The target was a YopX family protein from Campylobacter coli.

Target sequence: MKLKDFDFRIWDGMKYVNNIKGGVYIHKKDTDVKCLNRNQDCYDYEFELDDLDNSNLEIELFTGYYDYKGNKIYVGDIIECLVFTNEKNSELFYEIICFDMELGLCCKLTNGESGYLFDLHMNSKNKIIEDVYVVGNIHENKELLKG

Starting sequence of the minibinder: NEAYEKAREFVEKFIAKLGKRFSEEALELLEEIKEAAEEEDVDRIIELSEELNELLEEEGKKERIAFMREEGFIFMSAYRGKKPYPRVRPIKEN

Predicted complex (target, then binder):
């Protein structure tokens, strides 16, 4: 994966921290990984990094795919699908983008009854998924998880 | 035809991703599905996929595959749980 195609967001247990003042820095040293933020109280000619409180940090990777409206799809996103429920009727369903340790990228209906292998299930062209769009995520839009 | 080529590619990816978890009998069914896709025989593809899913259930596997014909297209999915119904594309005019 080229660096220009890499993206992520971080949930700290209460909010996404990617847009905080000072930015988010991923520091990799040996086997350790830390999230850091630029100190806002130092002089402009100084560059100091503080530890973020990391007891509950969750990283949600960009999947490399975009919804039909051009939004990036991240792990933890909720996508909206119109799905046939029988031969003549359709309903709106929501699916959660997940990363399974054995199967990799997948999605699950919010009703918990089915799971899909993402790259075998989604109809895509040039990394754009043509039949879904992002409507929220599992942290900020919990109302979508229970109907 | 593009739909049948996609069905064959789907099976190839399914084997590549999960093939180490399949019995020899299951792998033979997957090869037969590929051959049916090359012959553009959608009814046989669907029948073989149902037979494969019965075998996988007997073997205690969780993954299933589905081929369905809707509105002149072949829809294919790899899934756990209930067999899916096809997605309808979001409207612009659909």
């Amino acid at each position: 994966m080229k660096l220009k195609d890499f993206d992520f967001r971080i949930w700290d247990g209460m909010k996404y921290v990617n847009n905080i003042k000072g930015g988010v820095y991923i520091h990799k040293k040996d086997t350790d990984v830390k999230c850091l933020n630029r100190n806002q109280d130092c002089y402009d000619y100084e560059f100091e990094l503080d530890d973020l409180d990391n007891s509950n940090l969750e990283i949600e990777l960009f999947t490399g795919y975009y919804d039909y409206k051009g939004n990036k799809i991240y792990v933890g996103d909720i996508i909206e699908c119109l799905v046939f429920t029988n031969e003549k009727n359709s309903e709106l369903f929501y699916e959660i983008i997940c990363f399974d340790m054995e199967l990799g990228l997948c999605c699950k209906l919010t009703n918990g009854e089915s799971g899909y292998l993402f790259d075998l299930h989604m109809n895509s062209k040039n990394k754009i998924i043509e039949d879904v769009y992002v409507v929220g995520n599992i942290h900020e839009n919990k109302e979508l998880l229970k109907g | 035809n593009e739909a049948y080529e996609k069905a064959r590619e789907f099976v190839e990816k399914f084997i590549a991703k999960l093939g180490k978890r399949f019995s020899e009998e299951a792998l033979e069914l997957l090869e037969e599905i590929k051959e049916a896709a090359e012959e553009e025989d959608v009814d046989r593809i669907i029948e073989l996929s149902e037979e494969l899913n019965e075998l996988l259930e007997e073997e205690g596997k969780k993954e299933r595959i589905a081929f369905m014909r809707e509105e002149g297209f072949i829809f294919m999915s790899a899934y756990r749980g209930k067999k899916p119904y096809p997605r309808v594309r979001p409207i612009k005019e659909n």

All structures and binding outcomes described here were computed, not measured.

The first variant, Y85R/V88R, was expected to be a much weaker binder than the starting design. In a binder loop, Tyr85 had rested against target Phe84, Thr85 and Asn86, while Val88 had no stable partner. The variant could not be placed on the target with confidence, so what the arginines did was unclear. The starting design remained the parent sequence.

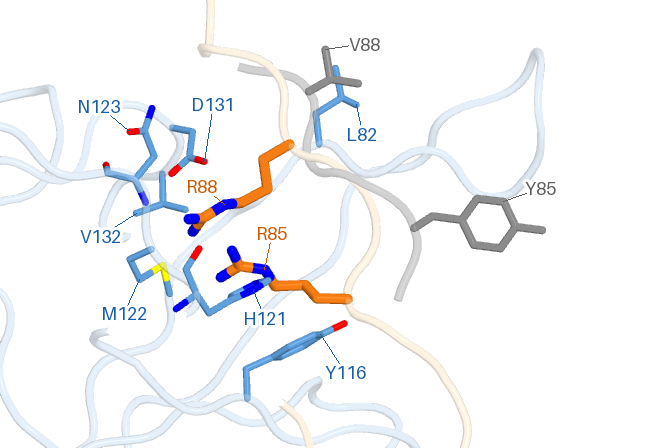
Y85R/V88R overlaid on the parent pose near target Leu82, Tyr116 and His121, with old side chains gray, new ones orange and target residues blue. Throughout, dashed lines are the polar contacts of just the one model drawn; the discussion ignores those that don't recur across predictions.

With F10M/R87N, predicted affinity decreased sharply. Phe10, in the binder's first helix, had packed against target Leu120. Loop residue Arg87 had lain against target Cys81, Val83, His121 and Met122, hydrogen bonding to His121 and forming a salt bridge with Glu95. No reliable complex emerged. A short, neutral asparagine would struggle to replace that reach and charge, though Met10 may also have contributed.

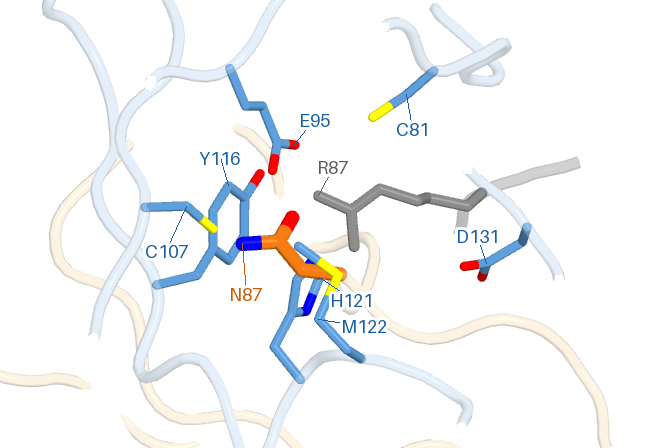
R87N overlaid on the parent pose near target Cys81, Glu95, His121 and Met122.

S77N/Y85T was predicted to be very harmful. Ser77, in the binder's second strand, had only grazed target Tyr116 and His121. The variant's placement was uncertain, but threonine probably covered less of target Phe84 to Asn86 than the tyrosine ring had.

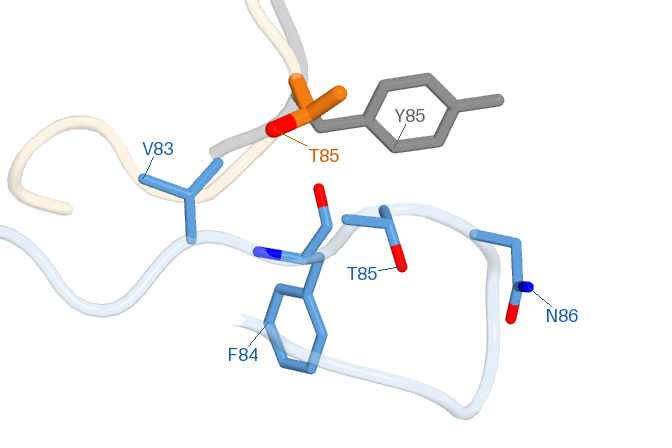
Y85T overlaid on the parent pose beside target Val83 to Asn86.

Predicted affinity also fell steeply for S77F/P86D, which had no dependable pose. Binder Ser77 and Pro86 had made only faint contacts, the latter with target Val83 and Phe84. Phenylalanine may have crowded the strand, or aspartate may have loosened the loop and put a charge beside nonpolar side chains.

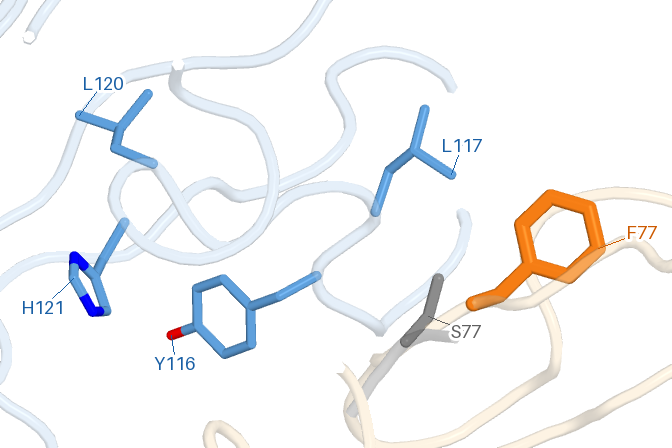
S77F with target Tyr116, Leu117, Leu120 and His121.

R21N/R89N was expected to bind far more weakly. Binder Arg21, in the first helix, had formed a salt bridge with target Glu102, and Arg89, in the loop, with target Glu130. Asparagine cannot form salt bridges, which may explain why no convincing complex was found.

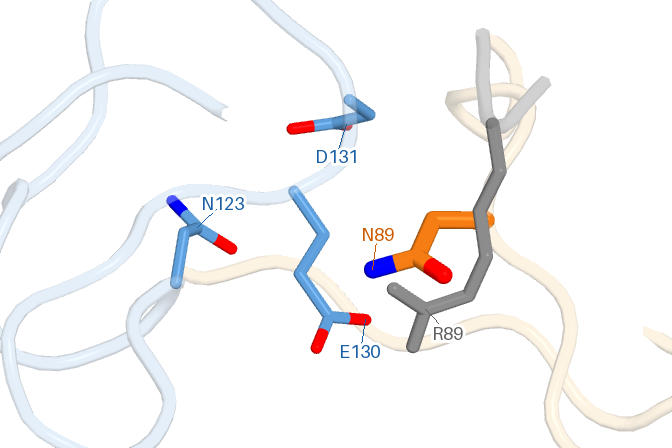
R89N with target Asn123, Glu130 and Asp131.

Y85N/R87T brought a large decrease in predicted affinity and left the pose unresolved. Both mutations shortened binder loop side chains, probably giving up the ring's packing around target Phe84 and the arginine's bonds to target Glu95 and His121.

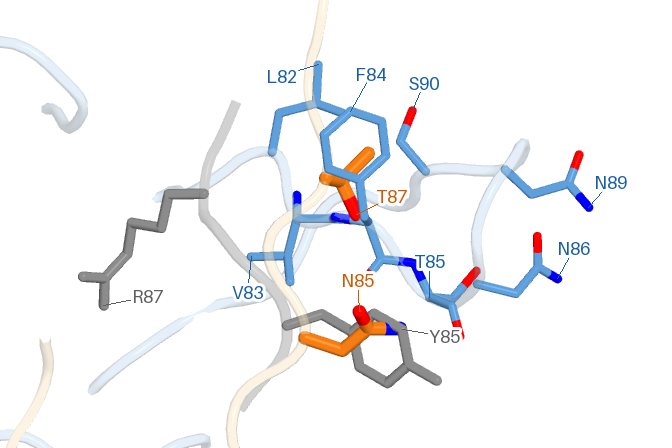
Y85N/R87T overlaid on the parent pose near target Leu82 to Asn86.

The pair E63D/A78S was predicted to be highly harmful, again without a trustworthy pose. Binder loop residue Glu63 had leaned on target Leu103. Ala78, in the second strand, had made a backbone hydrogen bond with target Leu117 and nestled against Leu117 and Leu120. Serine's hydroxyl may have suited this greasy spot poorly, and aspartate may have fallen short of Leu103.

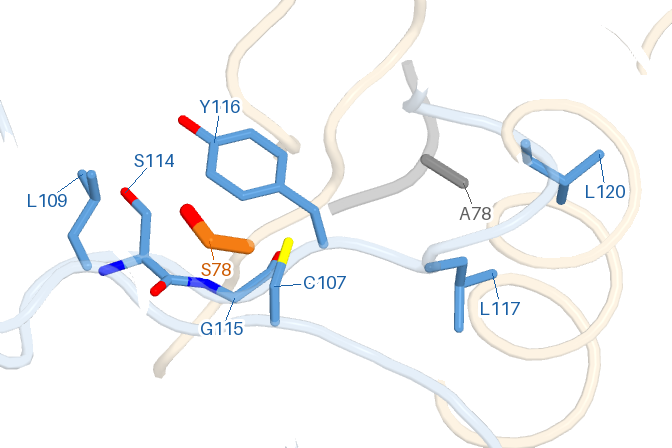
A78S overlaid on the parent pose near target Tyr116, Leu117 and Leu120.

V88I/P90F was expected to be a weaker binder. Neither binder loop position had held a steady contact. Ile88 now packed on target Phe84, but Phe90 found no partner, and binder Arg87 lost its packing on target Met122. The added hydrophobic contact apparently did not make up for disturbing the loop.

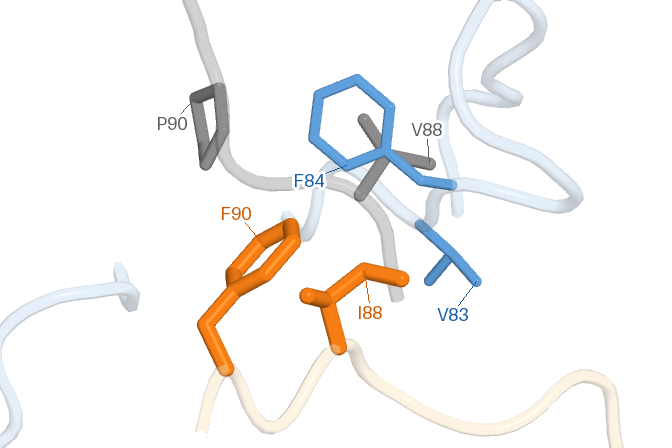
V88I/P90F near target Val83 and Phe84, with the parent overlaid on the new pose.

For K17G/E63Q, predicted affinity dropped greatly, and the binder's position was uncertain. Glycine removed the salt bridge from binder Lys17 to target Asp119 and could have destabilized the first helix. Glutamine kept the length of binder Glu63, which had touched target Leu103, but not its charge.

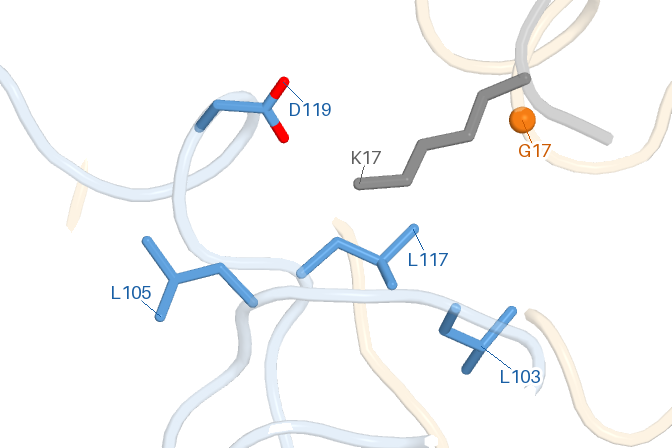
K17G overlaid on the parent pose near target Leu103, Leu117 and Asp119.

F14V/P90W was predicted to be harmful. Phe14, in the binder's first helix, had packed on target Leu120, and the smaller valine no longer reached it. Trp90 gained no lasting contact, while binder Lys82 lost its backbone hydrogen bond with target Glu113. Reduced cover over Leu120 was one plausible cause.

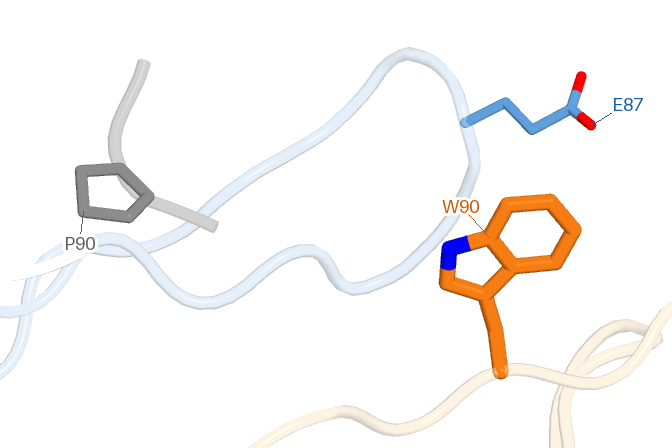
P90W near target Glu87, with the parent overlaid on the new pose.

A much weaker binder was expected from Y79M/R80S. In the binder's second strand, Tyr79 had packed on target Tyr116, while Arg80 had touched target Leu103 and paired its backbone with Gly115. No credible pose was obtained. Losing an aromatic ring and a long side chain may have left the strand pairing poorly supported.

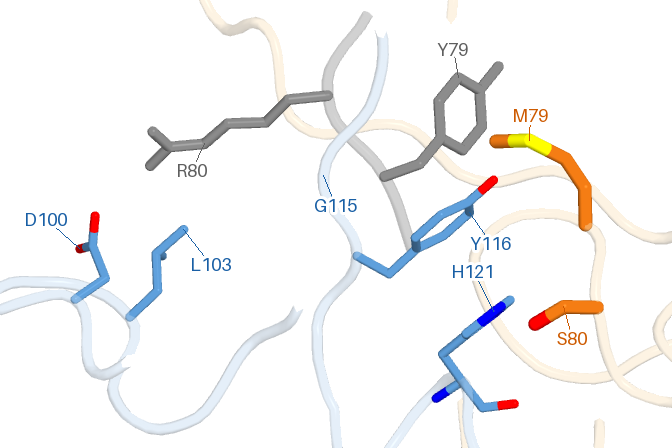
Y79M/R80S overlaid on the parent pose near target Leu103, Gly115 and Tyr116.

Predicted affinity decreased with F10L/S77A. These modest changes removed the binder's ring beside target Leu120 and its hydroxyl near target Tyr116 and His121. The pose was too uncertain to suggest which mattered more.

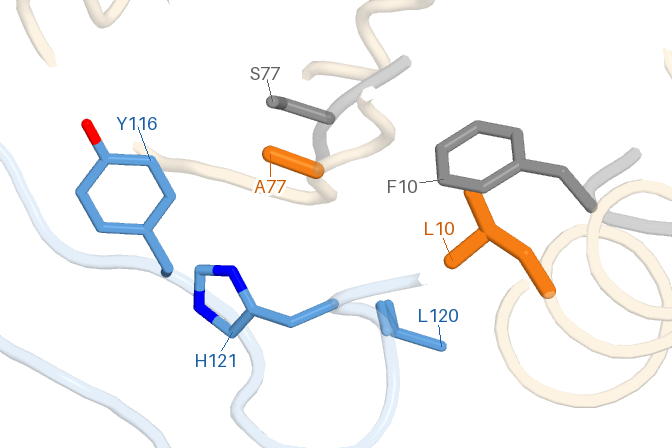
F10L/S77A with target Tyr116, Leu120 and His121.

R21K/V88M was predicted to be probably harmful. Binder Lys21 kept the positive charge but not the salt bridge to target Glu102, and Met88 only brushed target Leu82. The binder shifted, separating its Glu63 from target Leu103 and breaking the salt bridge and backbone hydrogen bond between its Lys82 and target Glu113.

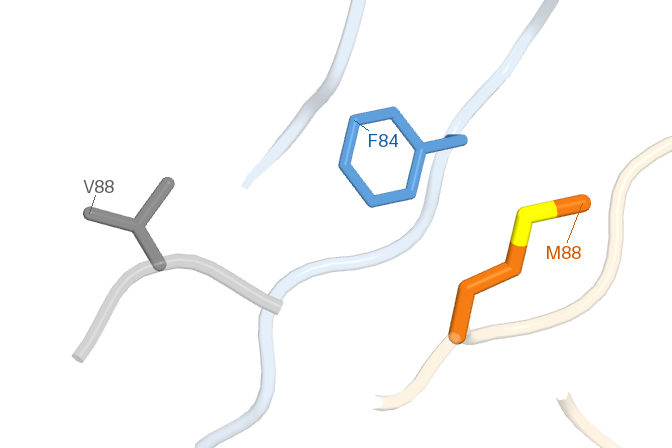
V88M near target Phe84, with the parent overlaid on the new pose.

With R80W/P90L, predicted affinity increased greatly. Binder Trp80 kept the arginine's backbone bond to target Gly115 and its contact with Leu103. It also spread over target Lys108, Glu113, Ser114 and Gly115 and hydrogen bonded to the Cys107 backbone. A broad indole with an NH donor plausibly suited this partly nonpolar surface, although Leu90, which made no steady contact, could have helped indirectly.

Elsewhere, binder Phe10 reached target His121, Lys13 bonded to the target's Leu120 backbone, and Lys62 met target Glu102. Binder Arg87 lost its packing on target Cys81 and Met122. This variant became the parent sequence.

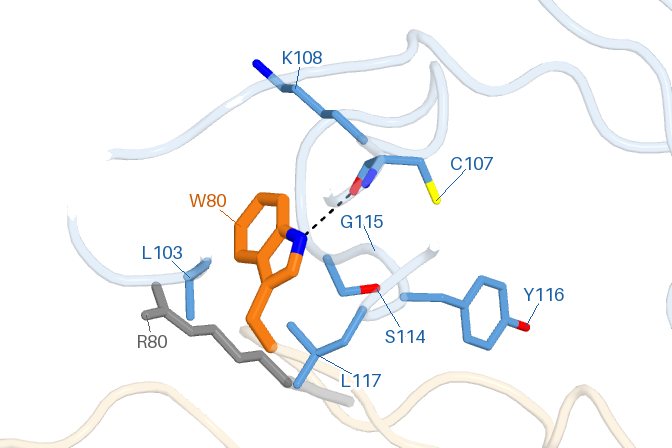
R80W with target Leu103, Cys107, Lys108, Ser114 and Gly115.

On this new parent sequence, Y85R/V88R was predicted to be harmless, leaving affinity about unchanged. Binder Tyr85 had packed on target Thr85 and made a backbone-mediated hydrogen bond to Tyr116, whereas Arg85 only skimmed Tyr116. Binder position 88 exchanged a faint touch on target His121 for one on Val83. As the pose shifted, binder Arg87 gained packing on target Val83, but the recent Phe10 and Lys13 contacts and an Ala78 bond to target His121 disappeared.

The same pair had been very harmful in the earlier prediction, so the improved parent sequence may have depended less on this loop. The mutations were not kept.

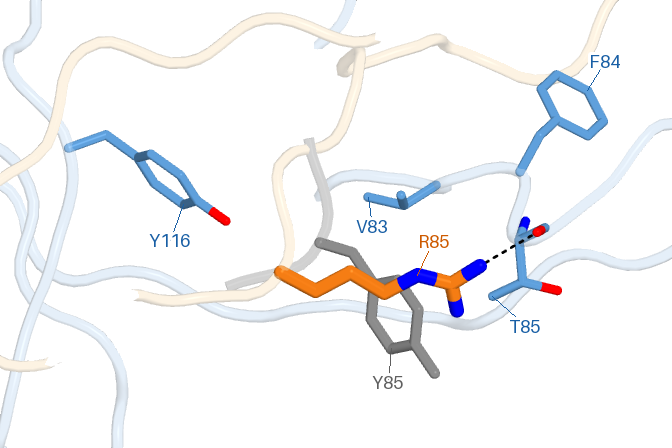
Y85R with target Val83, Phe84, Thr85 and Tyr116.

E71Y/W80N was expected to be a far weaker binder and had no well-defined pose. Binder loop residue Glu71 had sat against the like-charged target Glu87, so tyrosine might have relieved a repulsion. Any such benefit was probably outweighed by asparagine's inability to cover the surface beneath binder Trp80, though the mutations were not tested separately.

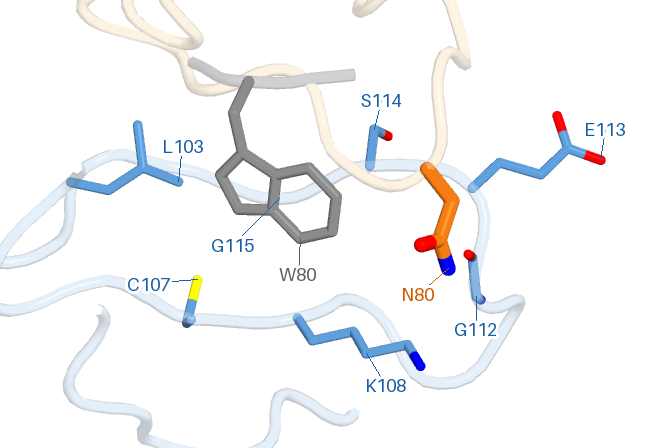
W80N overlaid on the parent pose near target Leu103, Cys107, Lys108 and Gly115.

E70I/Y85R was predicted to be helpful. Glu70, in the binder's first strand, had scarcely reached target Asn86, while Ile70 packed on target Phe84, a natural partner for a nonpolar side chain. Binder Arg85 traded the tyrosine's contacts for packing on target Val83 and a salt bridge with Glu91. That bridge had not formed alongside V88R, so the arginine's value seemed to depend on its neighbors.

The pose shifted, letting binder Ser77 pack on and hydrogen bond to target His121, and binder Ala78 pair its backbone with target Leu120. In exchange, binder Phe10 left target His121, Lys13 lost its bond to target Leu120, and Lys17 stopped packing there. Both mutations were kept.

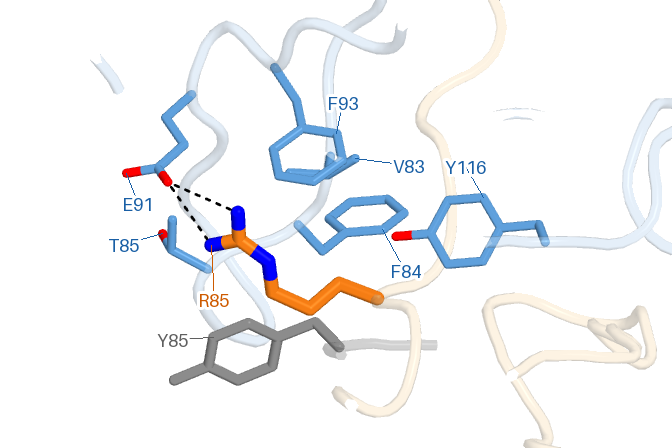
Y85R with target Val83, Phe84, Glu91 and Tyr116.

The best design carried E70I/R80W/Y85R/P90L. It had a confidently modelled interface and was expected to be a much stronger binder than the starting design.

Final sequence: NEAYEKAREFVEKFIAKLGKRFSEEALELLEEIKEAAEEEDVDRIIELSEELNELLEEEGKKERIAFMRIEGFIFMSAYWGKKPRPRVRLIKEN

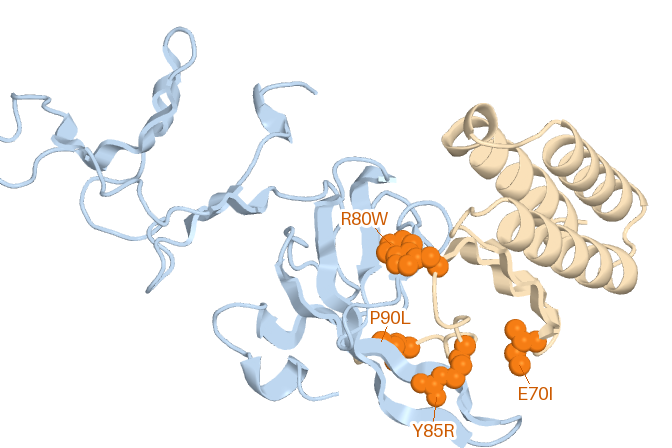
The final complex, with the target pale blue, the binder pale orange and the mutated side chains as orange spheres.

Overall, the predictions favored a binder strand whose backbone paired with target Gly115, Leu117 and Leu120. Along it, the best design had a small serine at 77 for target His121, alanine at 78 against the leucines, tyrosine at 79 on target Tyr116, and tryptophan at 80 across target Leu103 and Lys108. Binder Phe10 and Phe14 covered target Leu120, and Ile70 met target Phe84.

Around this core, the predictions favored arginines facing target acids: binder Arg21 with Glu102, Arg85 with Glu91, Arg87 with Glu95 and Asp131, and Arg89 with Glu130. In the final model, binder Val88 also paired its backbone with target Leu82, and Leu90 packed on target Asp131 and Tyr133.

Changes to avoid, judging by the predictions, were short polar residues at binder positions 80, 85 or 87, shortening the other arginines or Lys17, loss of the helix phenylalanines, any replacement tried at 77 or 78, and aromatic rings at 90. Because mutations always came in pairs, each single-position preference remained an inference.